# Designing an antibody Fv against a minor tail protein

The target is a minor tail protein from Alphaproteobacteria: MSKELVKNVQEPVAYRYAVPRLNPERPEWHYTMTKTKPDSQPLYASRKWVGLDDDEVHQAFCHAEYETPYSWDEDPEAWCKAFYNYVEAKLREKNQ

The starting Fv, numbered sequentially along each chain: VH: QVQLVQSGAEVKKPGASVKVSCKASGYTSTDSLLNWVRQAPGQGLEWMGLIAEEKGHTNYAQKLQGRVTMTTDTSTSTAYMELRSLRSDDTAVYYCARLSIDTLPEYWGQGTLVTVSS VL: DIQMTQSPSSLSASVGDRVTITCKASQNILKLLGWYQQKPGKAPKRLIYSASSLQSGVPSRFSGSGSGTEFTLTISNLQPEDFATYYCQQDFKAPKTFGQGTKLEIK

Predicted starting complex, target first:
Amino acid sequence: MSKELVKNVQEPVAYRYAVPRLNPERPEWHYTMTKTKPDSQPLYASRKWVGLDDDEVHQAFCHAEYETPYSWDEDPEAWCKAFYNYVEAKLREKNQ
Amino acid sequence: QVQLVQSGAEVKKPGASVKVSCKASGYTSTDSLLNWVRQAPGQGLEWMGLIAEEKGHTNYAQKLQGRVTMTTDTSTSTAYMELRSLRSDDTAVYYCARLSIDTLPEYWGQGTLVTVSS
Amino acid sequence: DIQMTQSPSSLSASVGDRVTITCKASQNILKLLGWYQQKPGKAPKRLIYSASSLQSGVPSRFSGSGSGTEFTLTISNLQPEDFATYYCQQDFKAPKTFGQGTKLEIK
Repeated sequence: MSKELVKNVQEPVAYRYAVPRLNPERPEWHYTMTKTKPDSQPLYASRKWVGLDDDEVHQAFCHAEYETPYSWDEDPEAWCKAFYNYVEAKLREKNQ
Repeated sequence: QVQLVQSGAEVKKPGASVKVSCKASGYTSTDSLLNWVRQAPGQGLEWMGLIAEEKGHTNYAQKLQGRVTMTTDTSTSTAYMELRSLRSDDTAVYYCARLSIDTLPEYWGQGTLVTVSS
Repeated sequence: DIQMTQSPSSLSASVGDRVTITCKASQNILKLLGWYQQKPGKAPKRLIYSASSLQSGVPSRFSGSGSGTEFTLTISNLQPEDFATYYCQQDFKAPKTFGQGTKLEIK
């Protein structure tokens, strides 16, 4: 099953509210994990899928070659499995 | 820093064998592809083969298949390339080159001159 | 085997010049290409990996570009220490073939 089928439901990760100070144009912001005031502002994580860059693709080829004695055209199943395992692990690290 | 130190120059007669060593220092990781590359006098670089150091499997250039063996000794951090049935056109400088598969830096040994003459 | 063809085979240039060396692969190698510099009596030194990624410690006047079958190495503001032979190598599939080399001579 493709990892791309897993949907992110965007919920606030925190809230903030302004606390008055002597200078009302420079409020202090307080941050909470739950909505504690009627005027608390929700804060959302920006969640964007991060793919592999060119160096990481090159690393994936090197890892496949390291894990199996076969090139991708001699034993495509073994090579693709090694390549896929590395790519999957790397994408998981980058998208935690 | 990683250093690769190769064994000294050798003079061989046709039909003999040579075994070049490549010792690594300054690191603790063995997850690498160790390549062997040679260069005949006045010529370009020729890839000979590689070994996946900790895994031990190899891939040799087809023209050398049957005459070359690449091995590692992880206890001494040393790799070996043996070339058998030497001919005069095997006269070259032999290099080891180590690629770290996690970060892609590549380090080269200083080279080993092997001269094959009657 | 994947053939790597460099051009030119040699060139002369002056200090301060910009030079470009090309490398053509006989088939698509993605961006799995390195550029190497070799001075007489020394081991090769990798300058560029993954077609355009600069190896640590290499001056920024060196740059690489290309994808697929055509690649370039560009040296801007050429310096006296840039006298050398330059090689490309594909890292897509063993045997990891090199180009034939380009000798750069300073006038």

All structures and binding outcomes here are computed, and none has been tested by experiment.

## Trial 1: VH T58W

VH T58W is predicted to strengthen binding. Neither threonine nor tryptophan makes lasting contact with the target from this CDR-H2 position, so the contacts do not explain the gain. The change is kept.

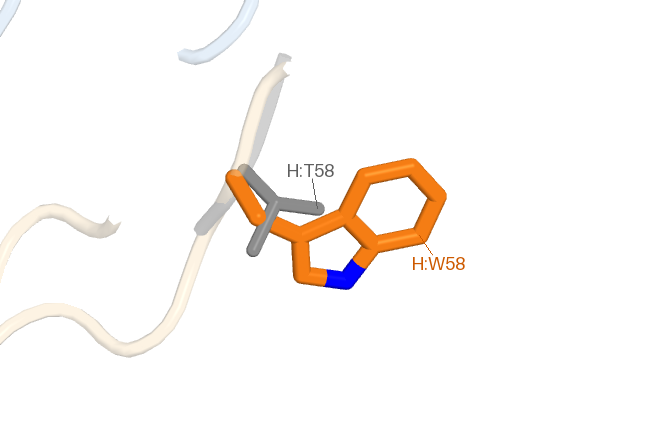
VH T58W, with no target residue near enough to draw; close-ups show old side chains in gray, new ones in orange and target residues in blue. The close-ups each come from a single predicted structure, whose polar contacts are dashed; the text goes by what most predictions agree on, which may be fewer bonds.

## Trial 2: VH K55I and VL L32Y

With VH K55I and VL L32Y, predicted affinity decreases sharply. VH K55 lies against target Y66 and forms a salt bridge with target E67, which isoleucine cannot do. VL L32 rests on target H58 and F61, where tyrosine may be too bulky. The variant cannot be placed reliably on the target, and either change could be responsible. Both are dropped.

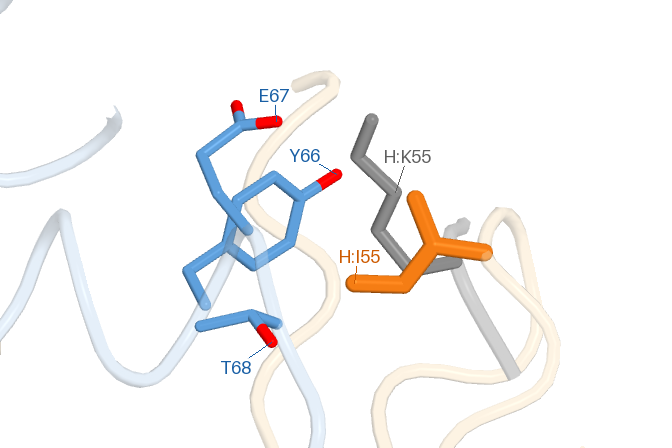
VH K55I overlaid on the earlier pose, beside target Y66, E67 and T68.

## Trial 3: VL F92Y

VL F92Y makes the Fv far less likely to bind, by the model, and no dependable complex emerges. The phenylalanine in CDR-L3 sits against target F61 and W72. Tyrosine adds only a hydroxyl, which suggests that this aromatic patch lacks room or a hydrogen-bond partner for it. Phenylalanine stays.

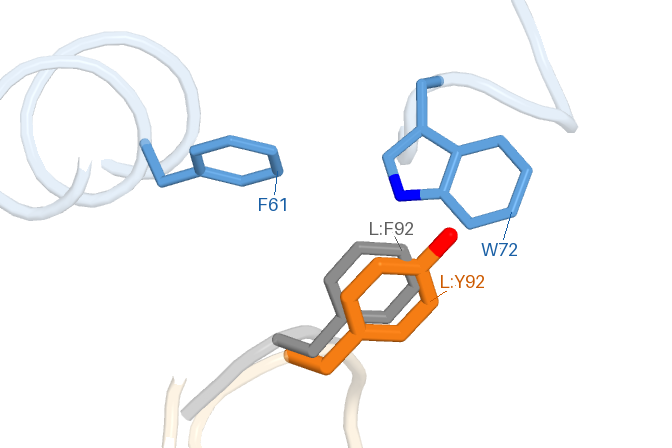
VL F92Y overlaid on the earlier pose, with target F61 and W72.

## Trial 4: VL K96E

VL K96E is expected to give a much weaker binder. The lysine forms a salt bridge with target E65, an acid that already lies near VL D91. Reversing the charge probably turns attraction into repulsion among three carboxylates. The model finds no convincing binding mode, and lysine is retained.

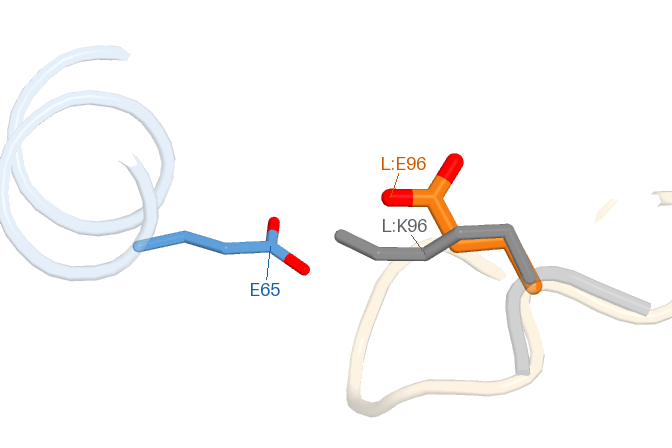
VL K96E overlaid on the earlier pose, facing target E65.

## Trial 5: VL L32K and VL D91P

Together, VL L32K and VL D91P are predicted to weaken binding severely. Lysine brings a charge to the spot where leucine meets target H58 and F61. Proline removes the side chain through which VL D91 hydrogen-bonds to target H58, and may distort CDR-L3. Either could explain why the variant has no reliable placement, and neither is kept.

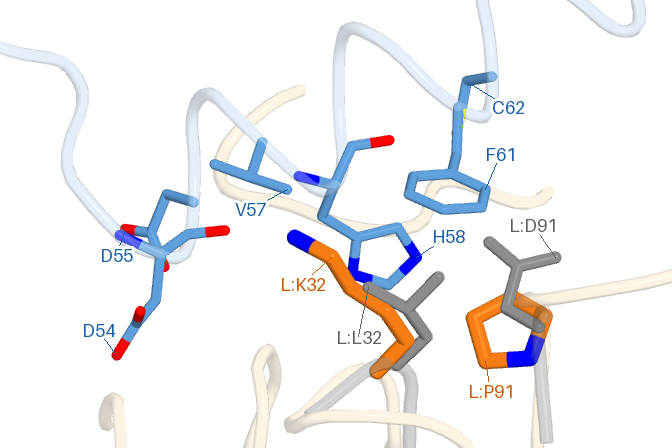
VL D91P and VL L32K overlaid on the earlier pose, near target D54, D55, H58, F61 and C62.

## Trial 6: VH L33F and VH E54L

Predicted affinity decreases with VH L33F and VH E54L. The phenylalanine keeps leucine's contacts with target E65 and Y66 and also reaches C62, while VH L54 gains a backbone hydrogen bond to target Y66. However, VH K55 loses its packing against target E67, and VH I101 draws away from target H58 and Q59. The local gains may come at the expense of neighboring loops. The pair is discarded.

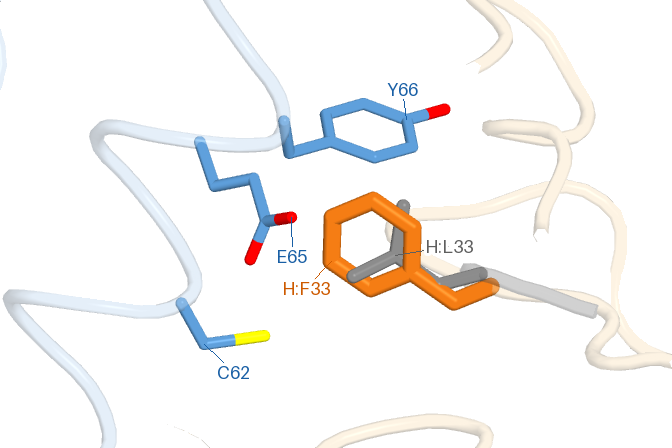
VH L33F beside target C62, E65 and Y66, with the old binder overlaid on the new pose.

## Trial 7: VL L32I and VL A94H

The Fv carrying VL L32I and VL A94H is expected to be a stronger binder. Isoleucine preserves the contacts with target H58 and F61. Where alanine only grazes target E65, histidine hydrogen-bonds to E65 and E74, lies against Y70 and S71, and forms a backbone hydrogen bond with S71.

A ring that donates hydrogen bonds suits a site between two acids, so histidine is the likelier source of the gain, although this trial does not isolate it. Some VH contacts also rearrange. Both changes join the best design so far.

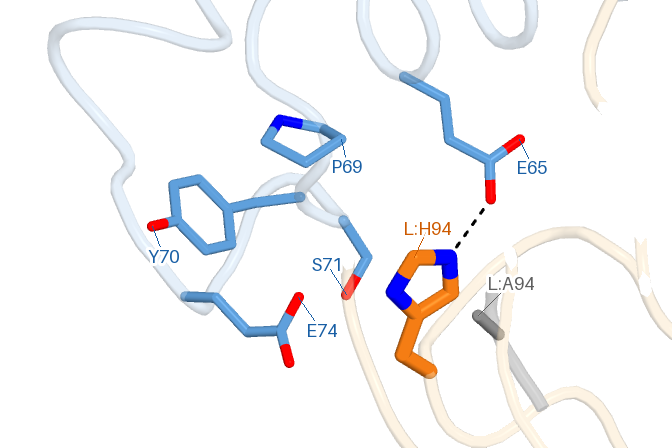
VL A94H among target E65, P69, Y70, S71 and E74.

## Trial 8: VL Y49D and VL H94F

VL Y49D with VL H94F is less likely to bind, by the model. Phenylalanine still touches target E65, Y70 and S71 and keeps the backbone bond, but it cannot hydrogen-bond to E65 or E74. VH N59 loses its bond to target E74 too. Filling the space therefore seems insufficient without polar atoms. At framework position VL 49, both residues only skim target D55, though the added acid could repel it. Neither change is adopted.

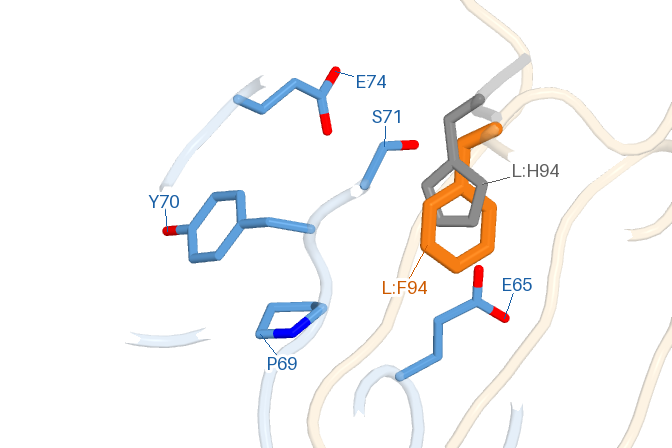
VL H94F with target E65, P69, Y70, S71 and E74.

## Trial 9: VH I101V and VL Q55E

VH I101V and VL Q55E leave predicted affinity about the same. The shorter valine in CDR-H3 keeps target C62 but no longer reaches Y66, while VH L104 gains a contact with C62 that may compensate. VL position 55 stays clear of the target. The best design so far is unchanged.

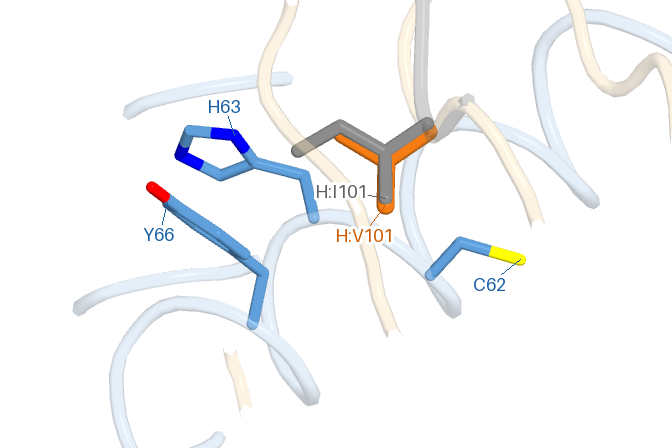
VH I101V near target C62, H63 and Y66.

## Trial 10: VH S32N and VH T103K

The combination of VH S32N and VH T103K is predicted to strengthen binding. Before and after, VH position 32 only brushes target Y66, and VH position 103 only brushes target Q59. The new contacts arise nearby, between VH I101 and target H63 and between VH L104 and target C62. The changes may settle CDR-H3 against the helix, and lysine may suit the acidic surface, but their contributions cannot be separated. Both are carried forward.

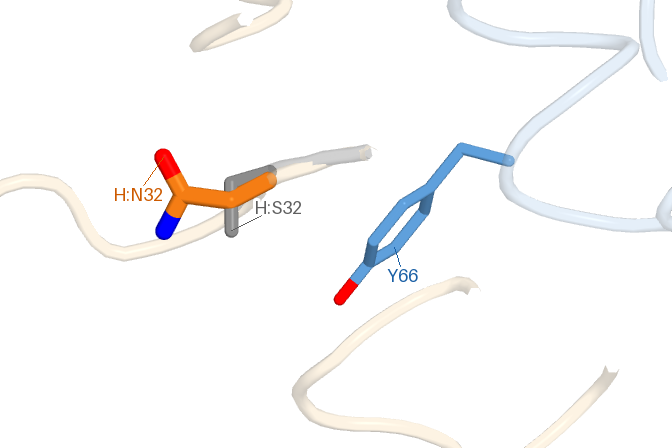
VH S32N beside target Y66.

## Trial 11: VH L99I

Predicted affinity decreases steeply with VH L99I. The leucine's faint contact with target C62 disappears, as does a hydrogen bond from VH E54 to target Y66. These small losses hardly explain so large an effect. Isoleucine branches closer to the backbone and may disturb the base of CDR-H3. Leucine stays.

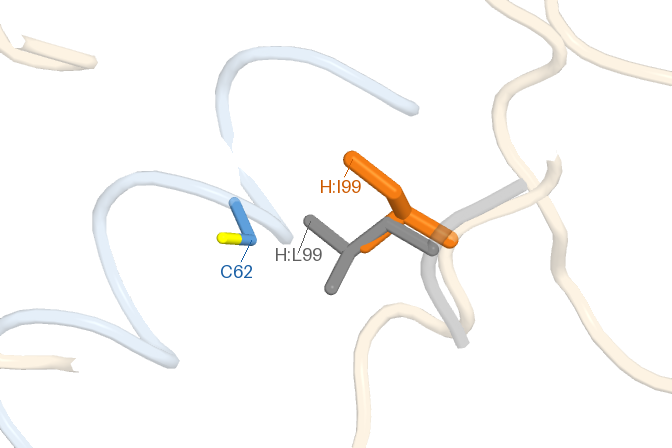
VH L99I near target C62.

## Trial 12: VH D31N and VL L33F

With VH D31N and VL L33F, the Fv is about as likely to bind as before, by the model. Asparagine still lies against target Y66 but loses aspartate's hydrogen bond to it. Unlike leucine, VL F33 lightly touches target H58, and VL S50 gains a backbone hydrogen bond to that residue. The effects may cancel or simply be small. The pair is not kept.

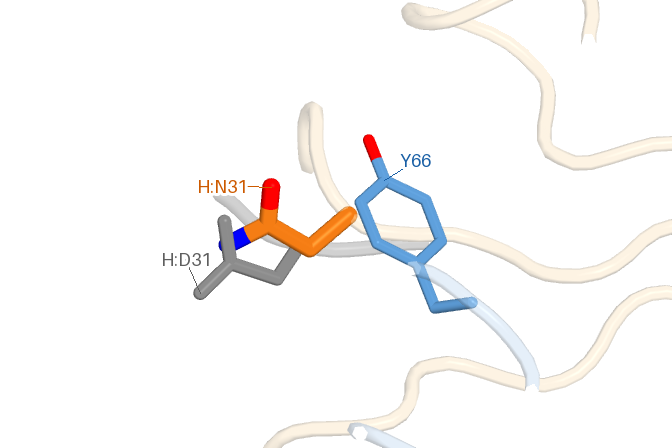
VH D31N against target Y66.

## Trial 13: VH I101P and VL I32L

VH I101P paired with VL I32L is predicted to weaken binding. Proline keeps target C62 and H63 but gives up Y66, and VH E54 loses its hydrogen bond to that tyrosine. The restored VL leucine meets target H58 and F61 as isoleucine does, so proline is the likelier cause. Valine also lacks the Y66 contact, with no net penalty in trial 9, which suggests that proline's backbone constraint matters. Both changes are dropped.

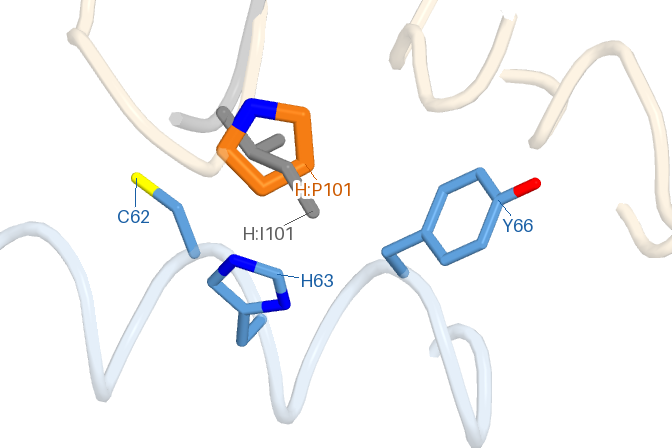
VH I101P with target C62, H63 and Y66.

## Trial 14: VH L33A and VL L30N

A far weaker binder is expected from VH L33A and VL L30N. VH L33 spans target C62, E65 and Y66, a surface too broad for alanine to cover. VL L30 rests on target F61, whose ring is a poor partner for polar asparagine. The model no longer settles on a complex, plausibly because both chains lose hydrophobic contact. Both leucines remain.

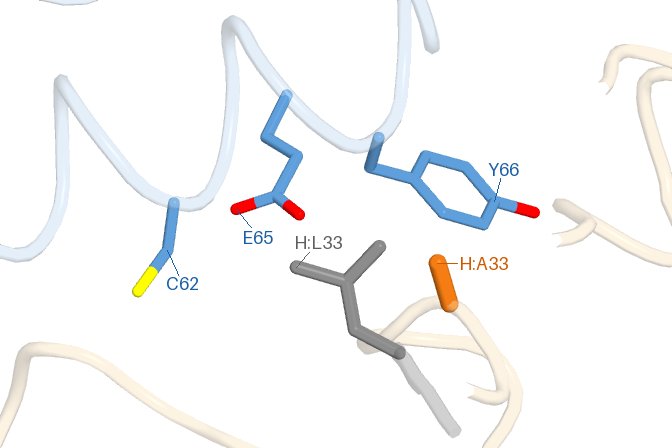
VH L33A overlaid on the earlier pose, beside target C62, E65 and Y66.

## Trial 15: VH H57G and VH I101P

VH H57G and VH I101P decrease predicted affinity. Glycine scarcely reaches target P69, on which histidine rests, and proline retains only target C62. Also lost are the hydrogen bonds from VH E54 to target Y66 and from the VH D102 backbone to target Q59, along with the contact between VH L104 and target H58. Proline again appears to unsettle CDR-H3, though glycine may share the cost. Neither is retained.

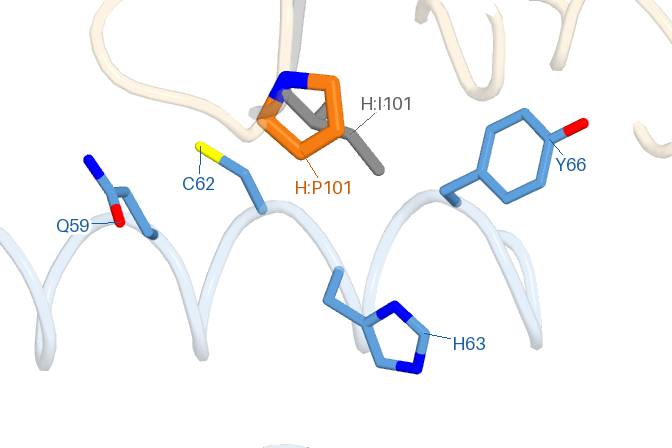
VH I101P near target Q59, C62, H63 and Y66.

## Trial 16: VH L99I and VL K93I

The model makes VH L99I with VL K93I much less likely to bind. VL I93 gains contact with target W72 and still touches D73, but forfeits lysine's salt bridge to it. VH I99 again loses touch with target C62, and VH E54, I101 and D102 each lose a contact. Because VH L99I alone causes a large predicted drop, the effect of the VL change remains uncertain. The pair is discarded.

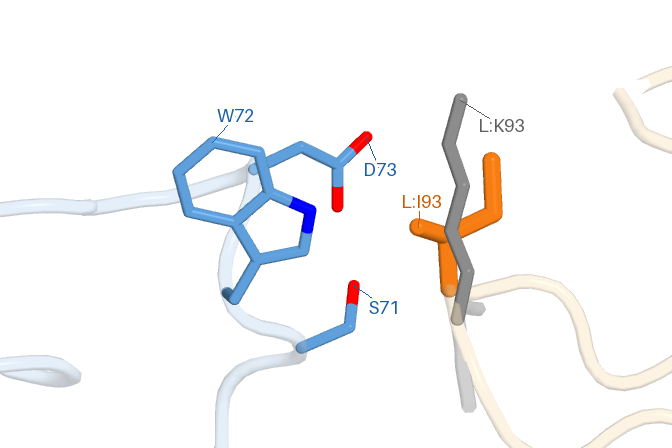
VL K93I beside target S71, W72 and D73.

## Trial 17: VL I32L and VL Q55E

Predicted affinity holds roughly steady with VL I32L and VL Q55E. Leucine and isoleucine both meet target H58 and F61, and VL position 55 again makes no lasting contact. The two aliphatic residues appear interchangeable, which supports attributing the gain in trial 7 to VL A94H and the loss in trial 13 to VH I101P. Neither change is kept.

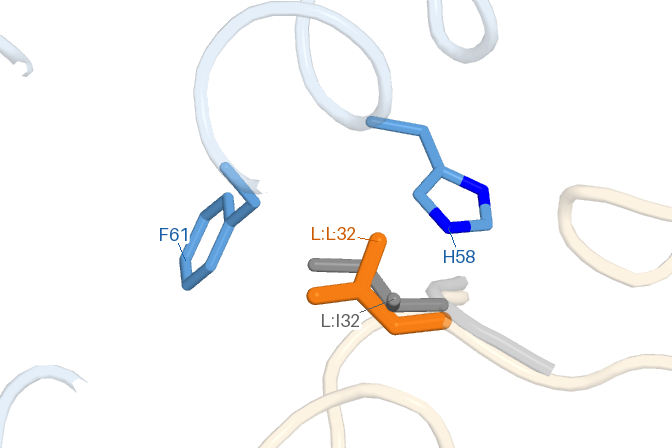
VL I32L against target H58 and F61.

## The final design

The best design overall comes from trial 10 and carries VH S32N, T58W and T103K with VL L32I and A94H. It is expected to be a much stronger binder than the starting Fv, although its modelled interface is only moderately confident.

Its sequences are: VH: QVQLVQSGAEVKKPGASVKVSCKASGYTSTDNLLNWVRQAPGQGLEWMGLIAEEKGHWNYAQKLQGRVTMTTDTSTSTAYMELRSLRSDDTAVYYCARLSIDKLPEYWGQGTLVTVSS VL: DIQMTQSPSSLSASVGDRVTITCKASQNILKILGWYQQKPGKAPKRLIYSASSLQSGVPSRFSGSGSGTEFTLTISNLQPEDFATYYCQQDFKHPKTFGQGTKLEIK

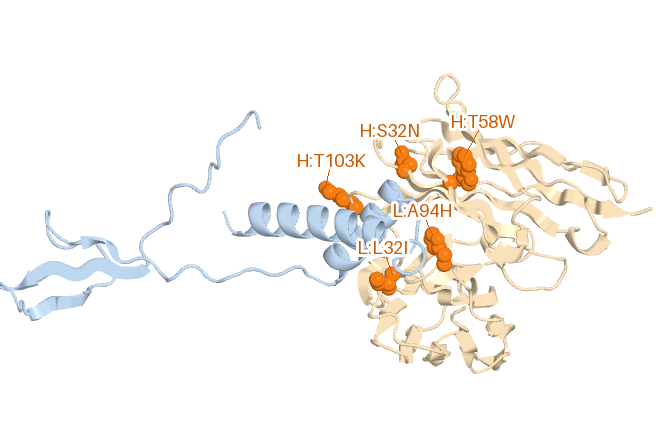
The final complex, with the target pale blue, the binder pale orange and side chains that differ from the start as orange spheres.

## What this target wants from a binder

The predictions favor hydrophobic contact along the target helix from H58 to Y66. VL L30 and a leucine or isoleucine at VL 32 cover target F61, while VL F92 bridges target F61 and W72. VH L33 and I101 cover target C62 and Y66, with VH L104 alongside. Valine appears tolerable at VH 101.

Around this core, the model favors positive charges and hydrogen-bond donors facing the target's acids. VL K96 pairs with target E65, VL K31 with D54, VL K93 with D73 and VH K55 with E67, though only VL K96 is tested alone. VL H94 bonds to target E65 and E74, VL S50 and S53 to D55, and VL D91 to H58. The predictions also favor VH W58 and the VH N32 and K103 pair, which seem to act indirectly.

The clearest things to avoid, by the model, are an acid at VL 96, tyrosine at VL 92 and isoleucine at VH 99. Paired changes also argue, less directly, against proline at VH 101, a nonpolar ring at VL 94, tyrosine or lysine at VL 32, and resizing VH L33.